# Designing a minibinder for a Prevotellaceae amidase

An aspartate beside a histidine, on a strand among loops and short helices, is the landmark of this binding site. The target is a permuted papain-like amidase of the YaeF/YiiX C92 family from Prevotellaceae, possibly a single domain of the enzyme. All structures and outcomes here are computed predictions, and none comes from an experiment.

Target sequence: MVGVINLFCGCQTTRQRAANGMLIATERHLKTGDLLFAFDPRGNAITAVTSGVQGLKIDHVGIVLKDKKQVVVAEATSRKGVILTPLAEFLTHNTIPGDRYPSVVRGRLKTNFDEAVLRTRVNHYLGLPYDSLYMPDDSAMYCSELVQKCYVSKGGKAIFPTIPMSFHDASGQITPYWKAFYAQRHKAVPEGMSGTNPGQLSRDSVLKISALPSY

Starting binder, 64 residues: TFAELIIEEFIKGEGSHPRYYQFLLDLVFGFDPVSAKEFKKAYEKNKGRISEEARKLIERFLAE

A model of the two together, with the target as the first chain:
Amino acid sequence: MVGVINLFCGCQTTRQRAANGMLIATERHLKTGDLLFAFDPRGNAITAVTSGVQGLKIDHVGIVLKDKKQVVVAEATSRKGVILTPLAEFLTHNTIPGDRYPSVVRGRLKTNFDEAVLRTRVNHYLGLPYDSLYMPDDSAMYCSELVQKCYVSKGGKAIFPTIPMSFHDASGQITPYWKAFYAQRHKAVPEGMSGTNPGQLSRDSVLKISALPSY
Amino acid sequence: TFAELIIEEFIKGEGSHPRYYQFLLDLVFGFDPVSAKEFKKAYEKNKGRISEEARKLIERFLAE
């Protein structure tokens, strides 16, 4: 019985040290303004109607904010709306159970952006509820909408465009999921309405996409 | 029904990350209370087809 306890303790300590080392390396390489795109390799109802960079099934995005040694991710979450999530928690939430590495890639702007405006707008939007209906107004916020509204060039121009939203899959059909989603809420599917999605953002040529540094 | 489509997402989503599962449950329990009762019924009928990790998350929501 003693050998089982020792093996268990030793494995946890070694695994914890490796995980801490990977987190520290990632924090060192991230910069304020980096985007973290989460993907689901098996796909889901969101990715059935969107397209991510390099075929990744991207369903979420957050904004890296770094102050001294603290790295947080600004994100619009279903449970808490617009919040700042510690990097370790963000990566854990976007790791498939059993995987060693998060299903996350980094997008870094190739051009300059106004960091002060980014921070001011993120702070302005903190606490807004999640926009479960994906509407364009500022009373609620979804993940890629937060990014689009917070990133401007030094000249004040929005860096990321909006697009007509699409809720149809590759076959050209609005999926049963999205039909039922809006029908349950007594709304028409807002096909063609101005919006964004994280897959579309990930494909923008202003971004250099790469694996997280510690992986 | 929408609840049944959400259950199918949990069944298909073997290998999905916790954020997506949390998102689905928030859609049902936080934004659509009519579907919450239907979801519980569909879950009990289908829970053997859902991964252990997703079942733990669902049952935490159901206990609330």

Mutations are always in the binder. Each design is built from and compared with the parent, the best design up to that point.

## Design 1

Q: What does H17S do in the loop between the binder's first two helices?

A: Computed binding goes up. His17 hydrogen-bonds to the backbone of target Phe39 and rests against target Asn94, Thr95 and Ile96. Serine keeps only the Asn94 contact, while binder Pro18 now meets target His93. The smaller side chain may let the start of helix 2 settle better. This design becomes the parent.

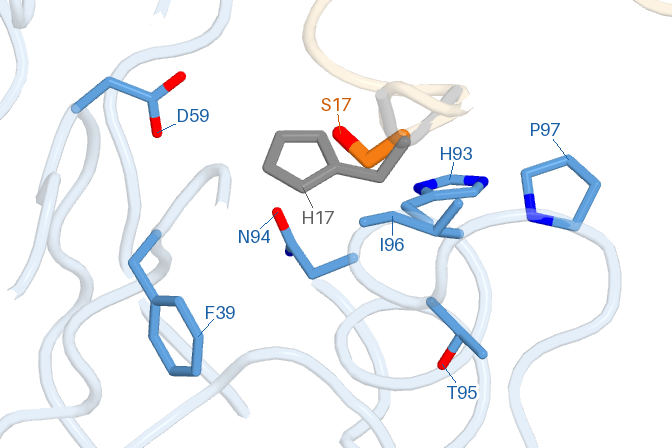
H17S near target Phe39, Asn94, Thr95 and Ile96, with the old side chain gray, the new one orange and target residues blue. Each close-up shows one of several predicted models, with close polar atoms joined by dashes; a bond that most other predictions lack is treated as absent in the text.

## Design 2

Q: How does L5V + G15A compare with the parent?

A: It is expected to be a stronger binder. In helix 1, Leu5 touches target Pro176, whereas valine also contacts Tyr177 and Ala180, although binder Phe2 loses its hold on that tyrosine. In the loop, Ala15 makes a backbone hydrogen bond to target Arg42, which glycine only grazes. Either mutation could be responsible, and both are carried forward.

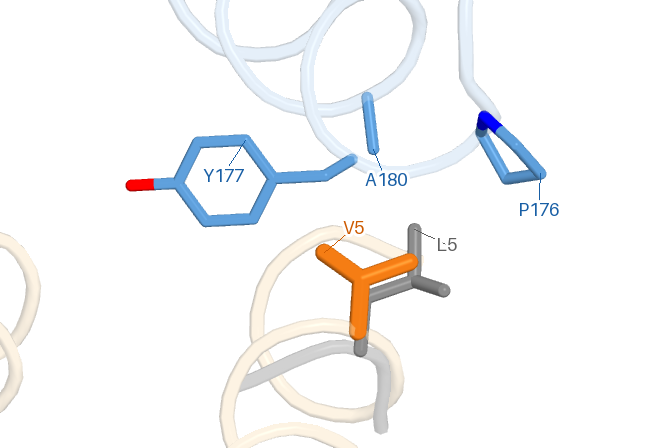
L5V beside target Pro176, Tyr177 and Ala180.

## Design 3

Q: What follows from I6V + Q22D + F61Y, spread over three helices?

A: Computed binding rises. Val6 gives up isoleucine's contact with target Tyr177, but binder Phe2 and Leu24 now reach that ring. Asp22 hydrogen-bonds to target His93, where glutamine only brushes Ser78 and Arg79. Phe61 lies against target Arg79, and tyrosine, with its added hydroxyl, hydrogen-bonds to it. The backbone of binder Leu27 also bonds to target Arg185. The new polar contacts plausibly help, and all three mutations stay.

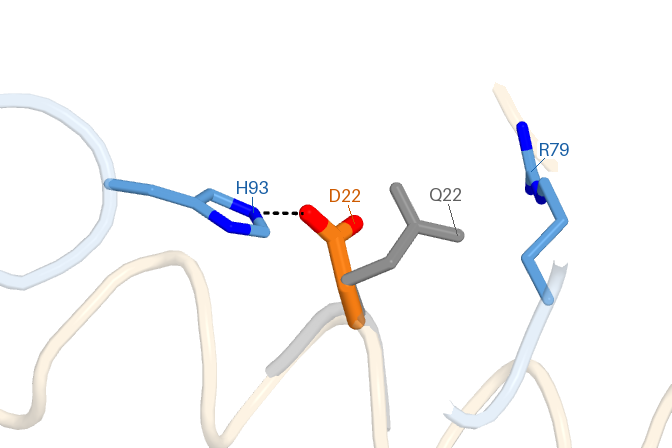
Q22D with target Arg79 and His93.

## Design 4

Q: What happens with R19W, near the start of helix 2?

A: Computed binding drops sharply. Arg19 forms a salt bridge with target Asp59, the landmark aspartate, lies against His60, His93 and Asn94, and hydrogen-bonds to Asn94 and the His93 backbone. Tryptophan keeps a bond to Asn94 and touches Ile46, Asp59 and His60, but cannot pair with the negative charge. Binder Val5 and Glu9 also lose contacts. Bulk appears to be a poor substitute for the salt bridge, and the parent stays.

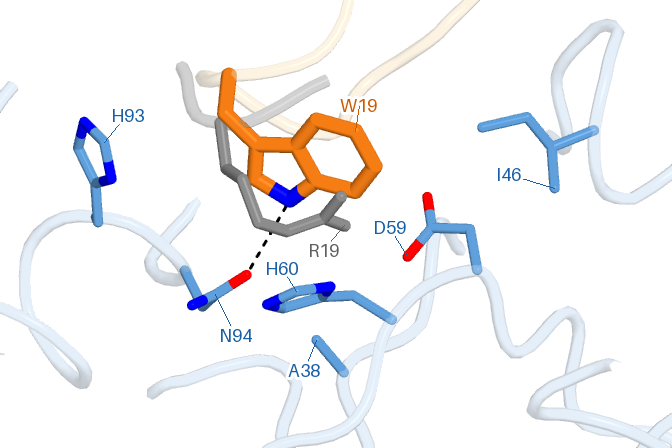
R19W among target Ile46, Asp59, His60, His93 and Asn94.

## Design 5

Q: How does E14Y + A15W + L27W, with three new aromatic rings, fare?

A: A weaker binder is expected. Tyr14 bonds to the backbone of target Arg42 and Gly43, while Trp15 only skims Ile96. Trp27 keeps leucine's contact with target Phe181 and adds Ser78, Tyr130 and Ser132, but loses the backbone bond to Arg185. Binder Pro18 and Asp22 both let go of target His93. The large rings may shift helix 2, though no single one can be blamed. None is kept.

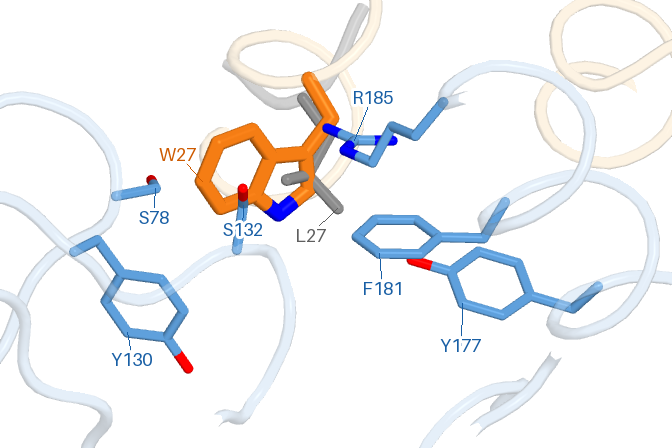
L27W near target Ser78, Tyr130, Ser132, Phe181 and Arg185.

## Design 6

Q: Where does S16Y + S17H + L27Q leave the binder?

A: Computed binding is about the same. Tyr16 trades serine's hydrogen bond with target Asp40 for contact with Pro97, and His17 touches target Asp40 and Ile96 in place of Asn94. Gln27 preserves leucine's contacts with target Phe181 and Arg185, suggesting room for a polar side chain. Binder Glu9 loses target Ala45. Gains and losses may cancel, and the parent is retained.

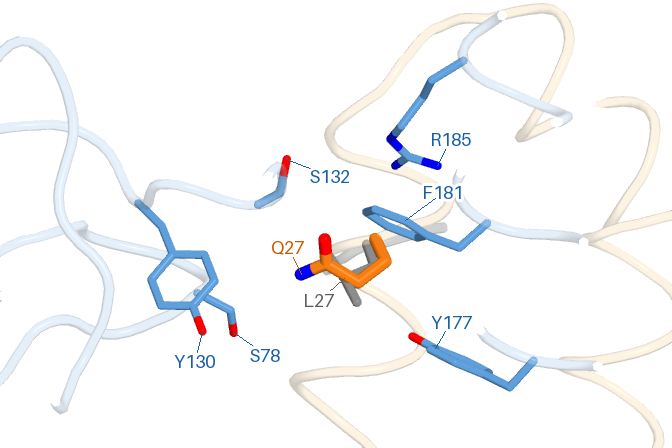
L27Q near target Tyr177, Phe181 and Arg185.

## Design 7

Q: What is the effect of T1M + L27N + F31A?

A: This design is expected to bind more strongly. Asn27 retains the contacts with target Phe181 and Arg185, and its short amide adds a hydrogen bond to Tyr177. Ala31 nearly loses phenylalanine's contact with target Arg185, and Met1, like threonine, hardly reaches Ala180. Binder Tyr20 gains target Ile46, and binder Asp22 meets target Arg79. The new bond is a plausible cause, though not an isolated one. All three mutations join the parent.

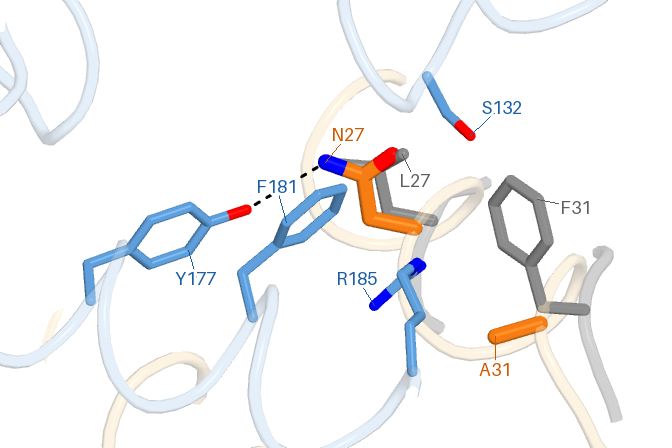
L27N + F31A with target Tyr177, Phe181 and Arg185.

## Design 8

Q: How does the binder respond to E14K + R19N + D32E?

A: Computed binding goes down. Asn19 still bonds to target His93 and Asn94, but is uncharged and no longer reaches Asp59 or His60. Lys14 loses glutamate's hold on target Arg42, a residue whose positive charge it now shares. Glu32 drops aspartate's hydrogen bond to target Gln184, and binder Ser35 loses its own. The missing salt bridge probably contributes, and the parent stands.

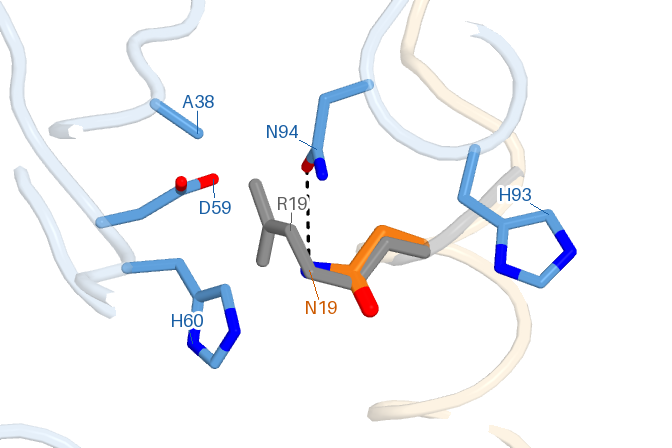
R19N with target Asp59, His60, His93 and Asn94.

## Design 9

Q: What comes of E14L + D22L + L24F?

A: It is expected to be a far weaker binder. Leu14 loses the backbone bond and close contact with target Arg42, and Leu22 scarcely meets target Arg79. Phe24 keeps leucine's contact with target Tyr177 and adds Ala45. Replacing acids with greasy side chains beside two arginines probably costs favorable electrostatics, but the contacts do not fully explain so large a fall. The mutations are discarded.

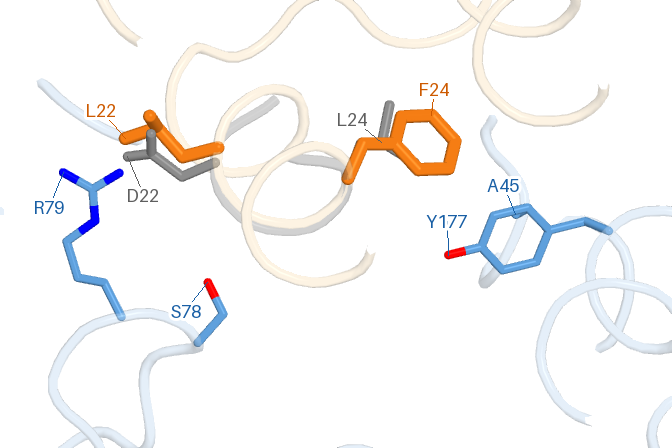
D22L + L24F near target Ala45, Ser78, Arg79 and Tyr177.

## Design 10

Q: Which way does S16A + F23E move the prediction?

A: Computed binding falls steeply. Ala16 lacks the hydroxyl that bonds to target Asp40. In helix 2, Phe23 lies against target Ile46, whereas glutamate leaves it and touches Ser78. Binder Val5 also loses target Pro176. A charge replacing a ring beside a hydrophobic residue is likely costly, but this design alone cannot separate the mutations. The parent is unchanged.

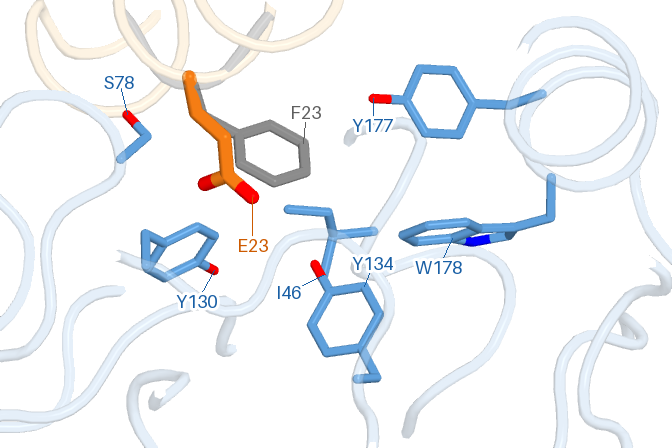
F23E near target Ile46, Ser78 and Tyr130.

## Design 11

Q: What does the binder make of S17E + R19E?

A: A much weaker binder is predicted. Glu17 still touches target Asn94 but brings negative charge close to Asp40 and Asp59. Glu19 loses the salt bridge, keeps only the backbone bond to target His93, and sits near target Glu75. Repulsion in this acidic region is the likely explanation, and neither mutation is kept.

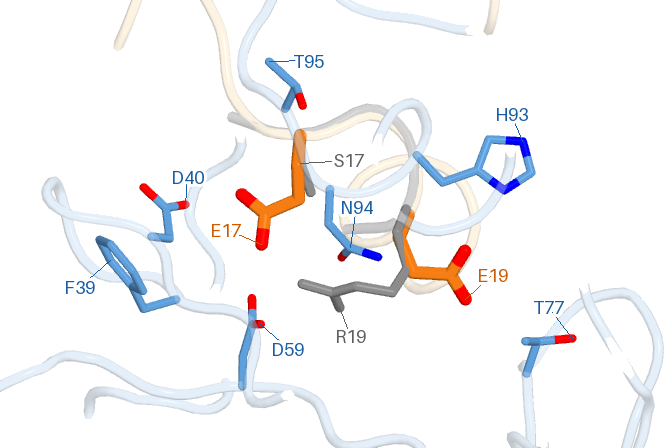
S17E + R19E near target Asp40, Asp59, His93 and Asn94.

## Design 12

Q: How does E14S + S16N + E38Q perform?

A: Computed binding holds roughly steady. Ser14 still hydrogen-bonds to target Arg42, and Asn16 takes over serine's bond to target Asp40. Position 38, in helix 3, only grazes target Gln184 with either side chain. These polar swaps seem to preserve the existing interactions, and the parent remains.

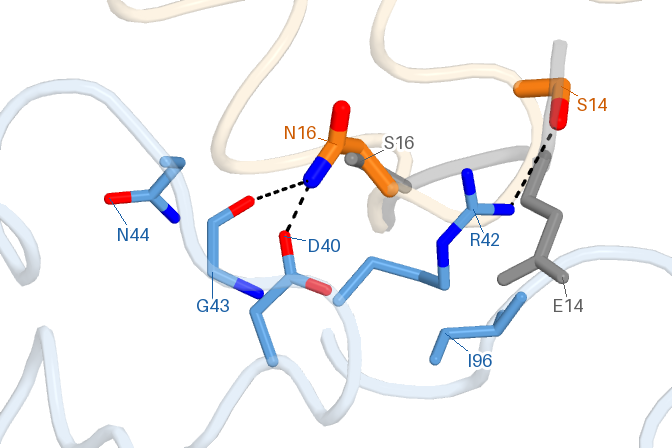
E14S + S16N beside target Asp40 and Arg42.

## Design 13

Q: What does S16A do by itself?

A: Computed binding is essentially unchanged. The hydrogen bond to target Asp40 disappears, and binder Tyr20 loses target Ile46, at little apparent cost. The serine's bond therefore seems dispensable, which points to F23E as the main cause of the fall in design 10. The parent keeps Ser16.

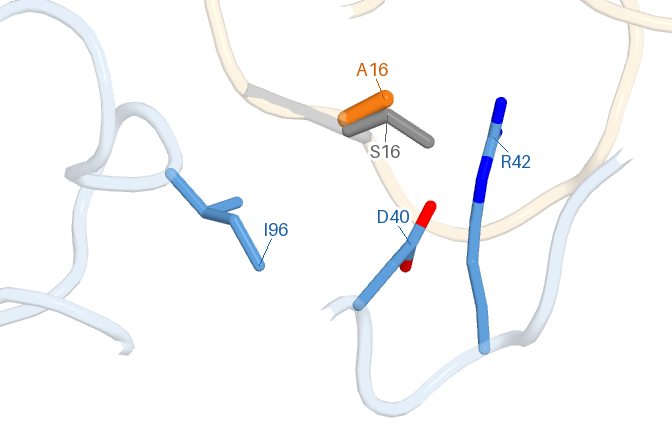
S16A near target Asp40, Arg42 and Ile96.

## Design 14

Q: What results from K12R + E53L + Y61R?

A: It is expected to bind about as well as the parent. Lys12 leans on target Arg42, while arginine bonds to the backbone of Arg42 and Gly43. Leu53 touches target Pro97 as glutamate does. Arg61 replaces tyrosine's hydrogen bond to target Arg79 with a like-charge encounter, and binder Glu64 loses its salt bridge there. The new bonds may offset these losses. The parent is not replaced.

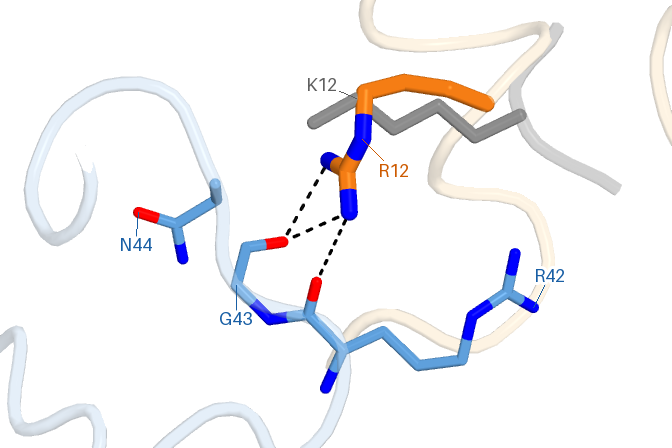
K12R with target Arg42, Gly43 and Asn44.

## Design 15

Q: How does S16R + R19H + Y20V turn out?

A: Computed binding goes down by a large margin. Arg16 gains a salt bridge with target Asp40. His19 hydrogen-bonds to target Asp59 and Asn94, but the Asp59 salt bridge is gone. Val20 touches target Asp40, giving up tyrosine's contacts with Asn44 and Ile46 and its bond to the Ala45 backbone. Binder Glu64 also loses its salt bridge with target Arg79. The new charge pair apparently cannot cover these losses, and the parent stays.

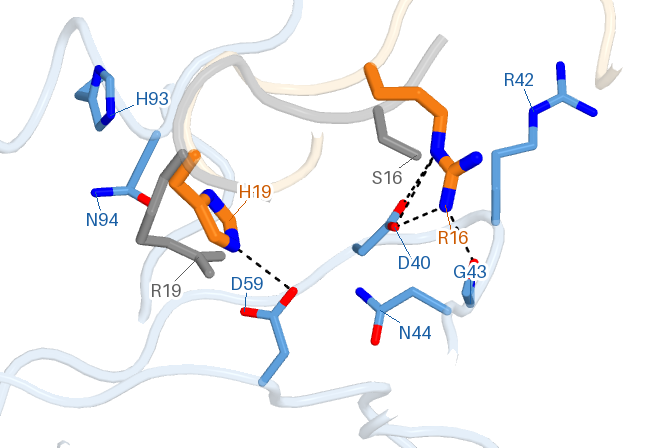
S16R + R19H near target Asp40, Gly43, Asp59 and Asn94.

## The best design

Design 7 is the best overall, carrying T1M + L5V + I6V + G15A + H17S + Q22D + L27N + F31A + F61Y. Its interface is confidently modelled, and it is expected to be a far stronger binder than the start.

Final sequence: MFAEVVIEEFIKGEASSPRYYDFLLDNVFGADPVSAKEFKKAYEKNKGRISEEARKLIERYLAE

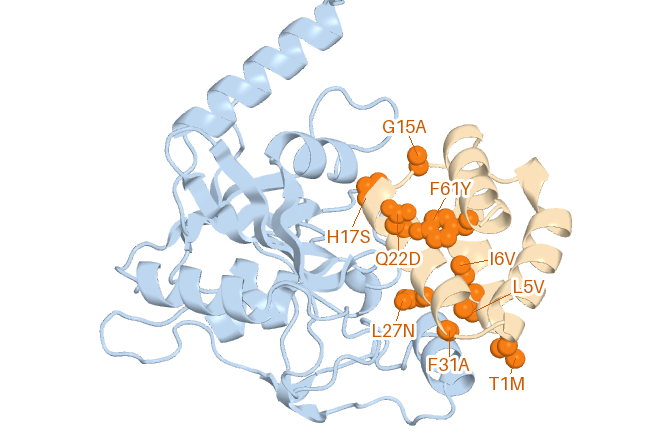
The final complex, with the target pale blue, the binder pale orange and side chains that differ from the start as orange spheres.

## What this target wants

The predictions favor arginine at binder position 19, paired with target Asp59. Every design replacing it has lower computed binding. They also favor a hydrophobic ring at 23 against target Ile46. Binder Tyr20 and the Asp26 salt bridge to target Arg79 appear to support this core, though neither is tested alone.

Around the core, the best design sets hydrophobic binder Phe2, Val5 and Leu24 against the target helix bearing Tyr177, with a short amide at 27 bonding to that tyrosine. Binder Asp22, Tyr61 and Glu64 surround target Arg79. In the binder's loop, serine is favored over histidine at 17, while 16 tolerates several side chains.

The predictions disfavor acids at 17 and 19 together, glutamate at 23, the combined bulky rings at 14, 15 and 27, and the set of greasy substitutions at 14, 22 and 24.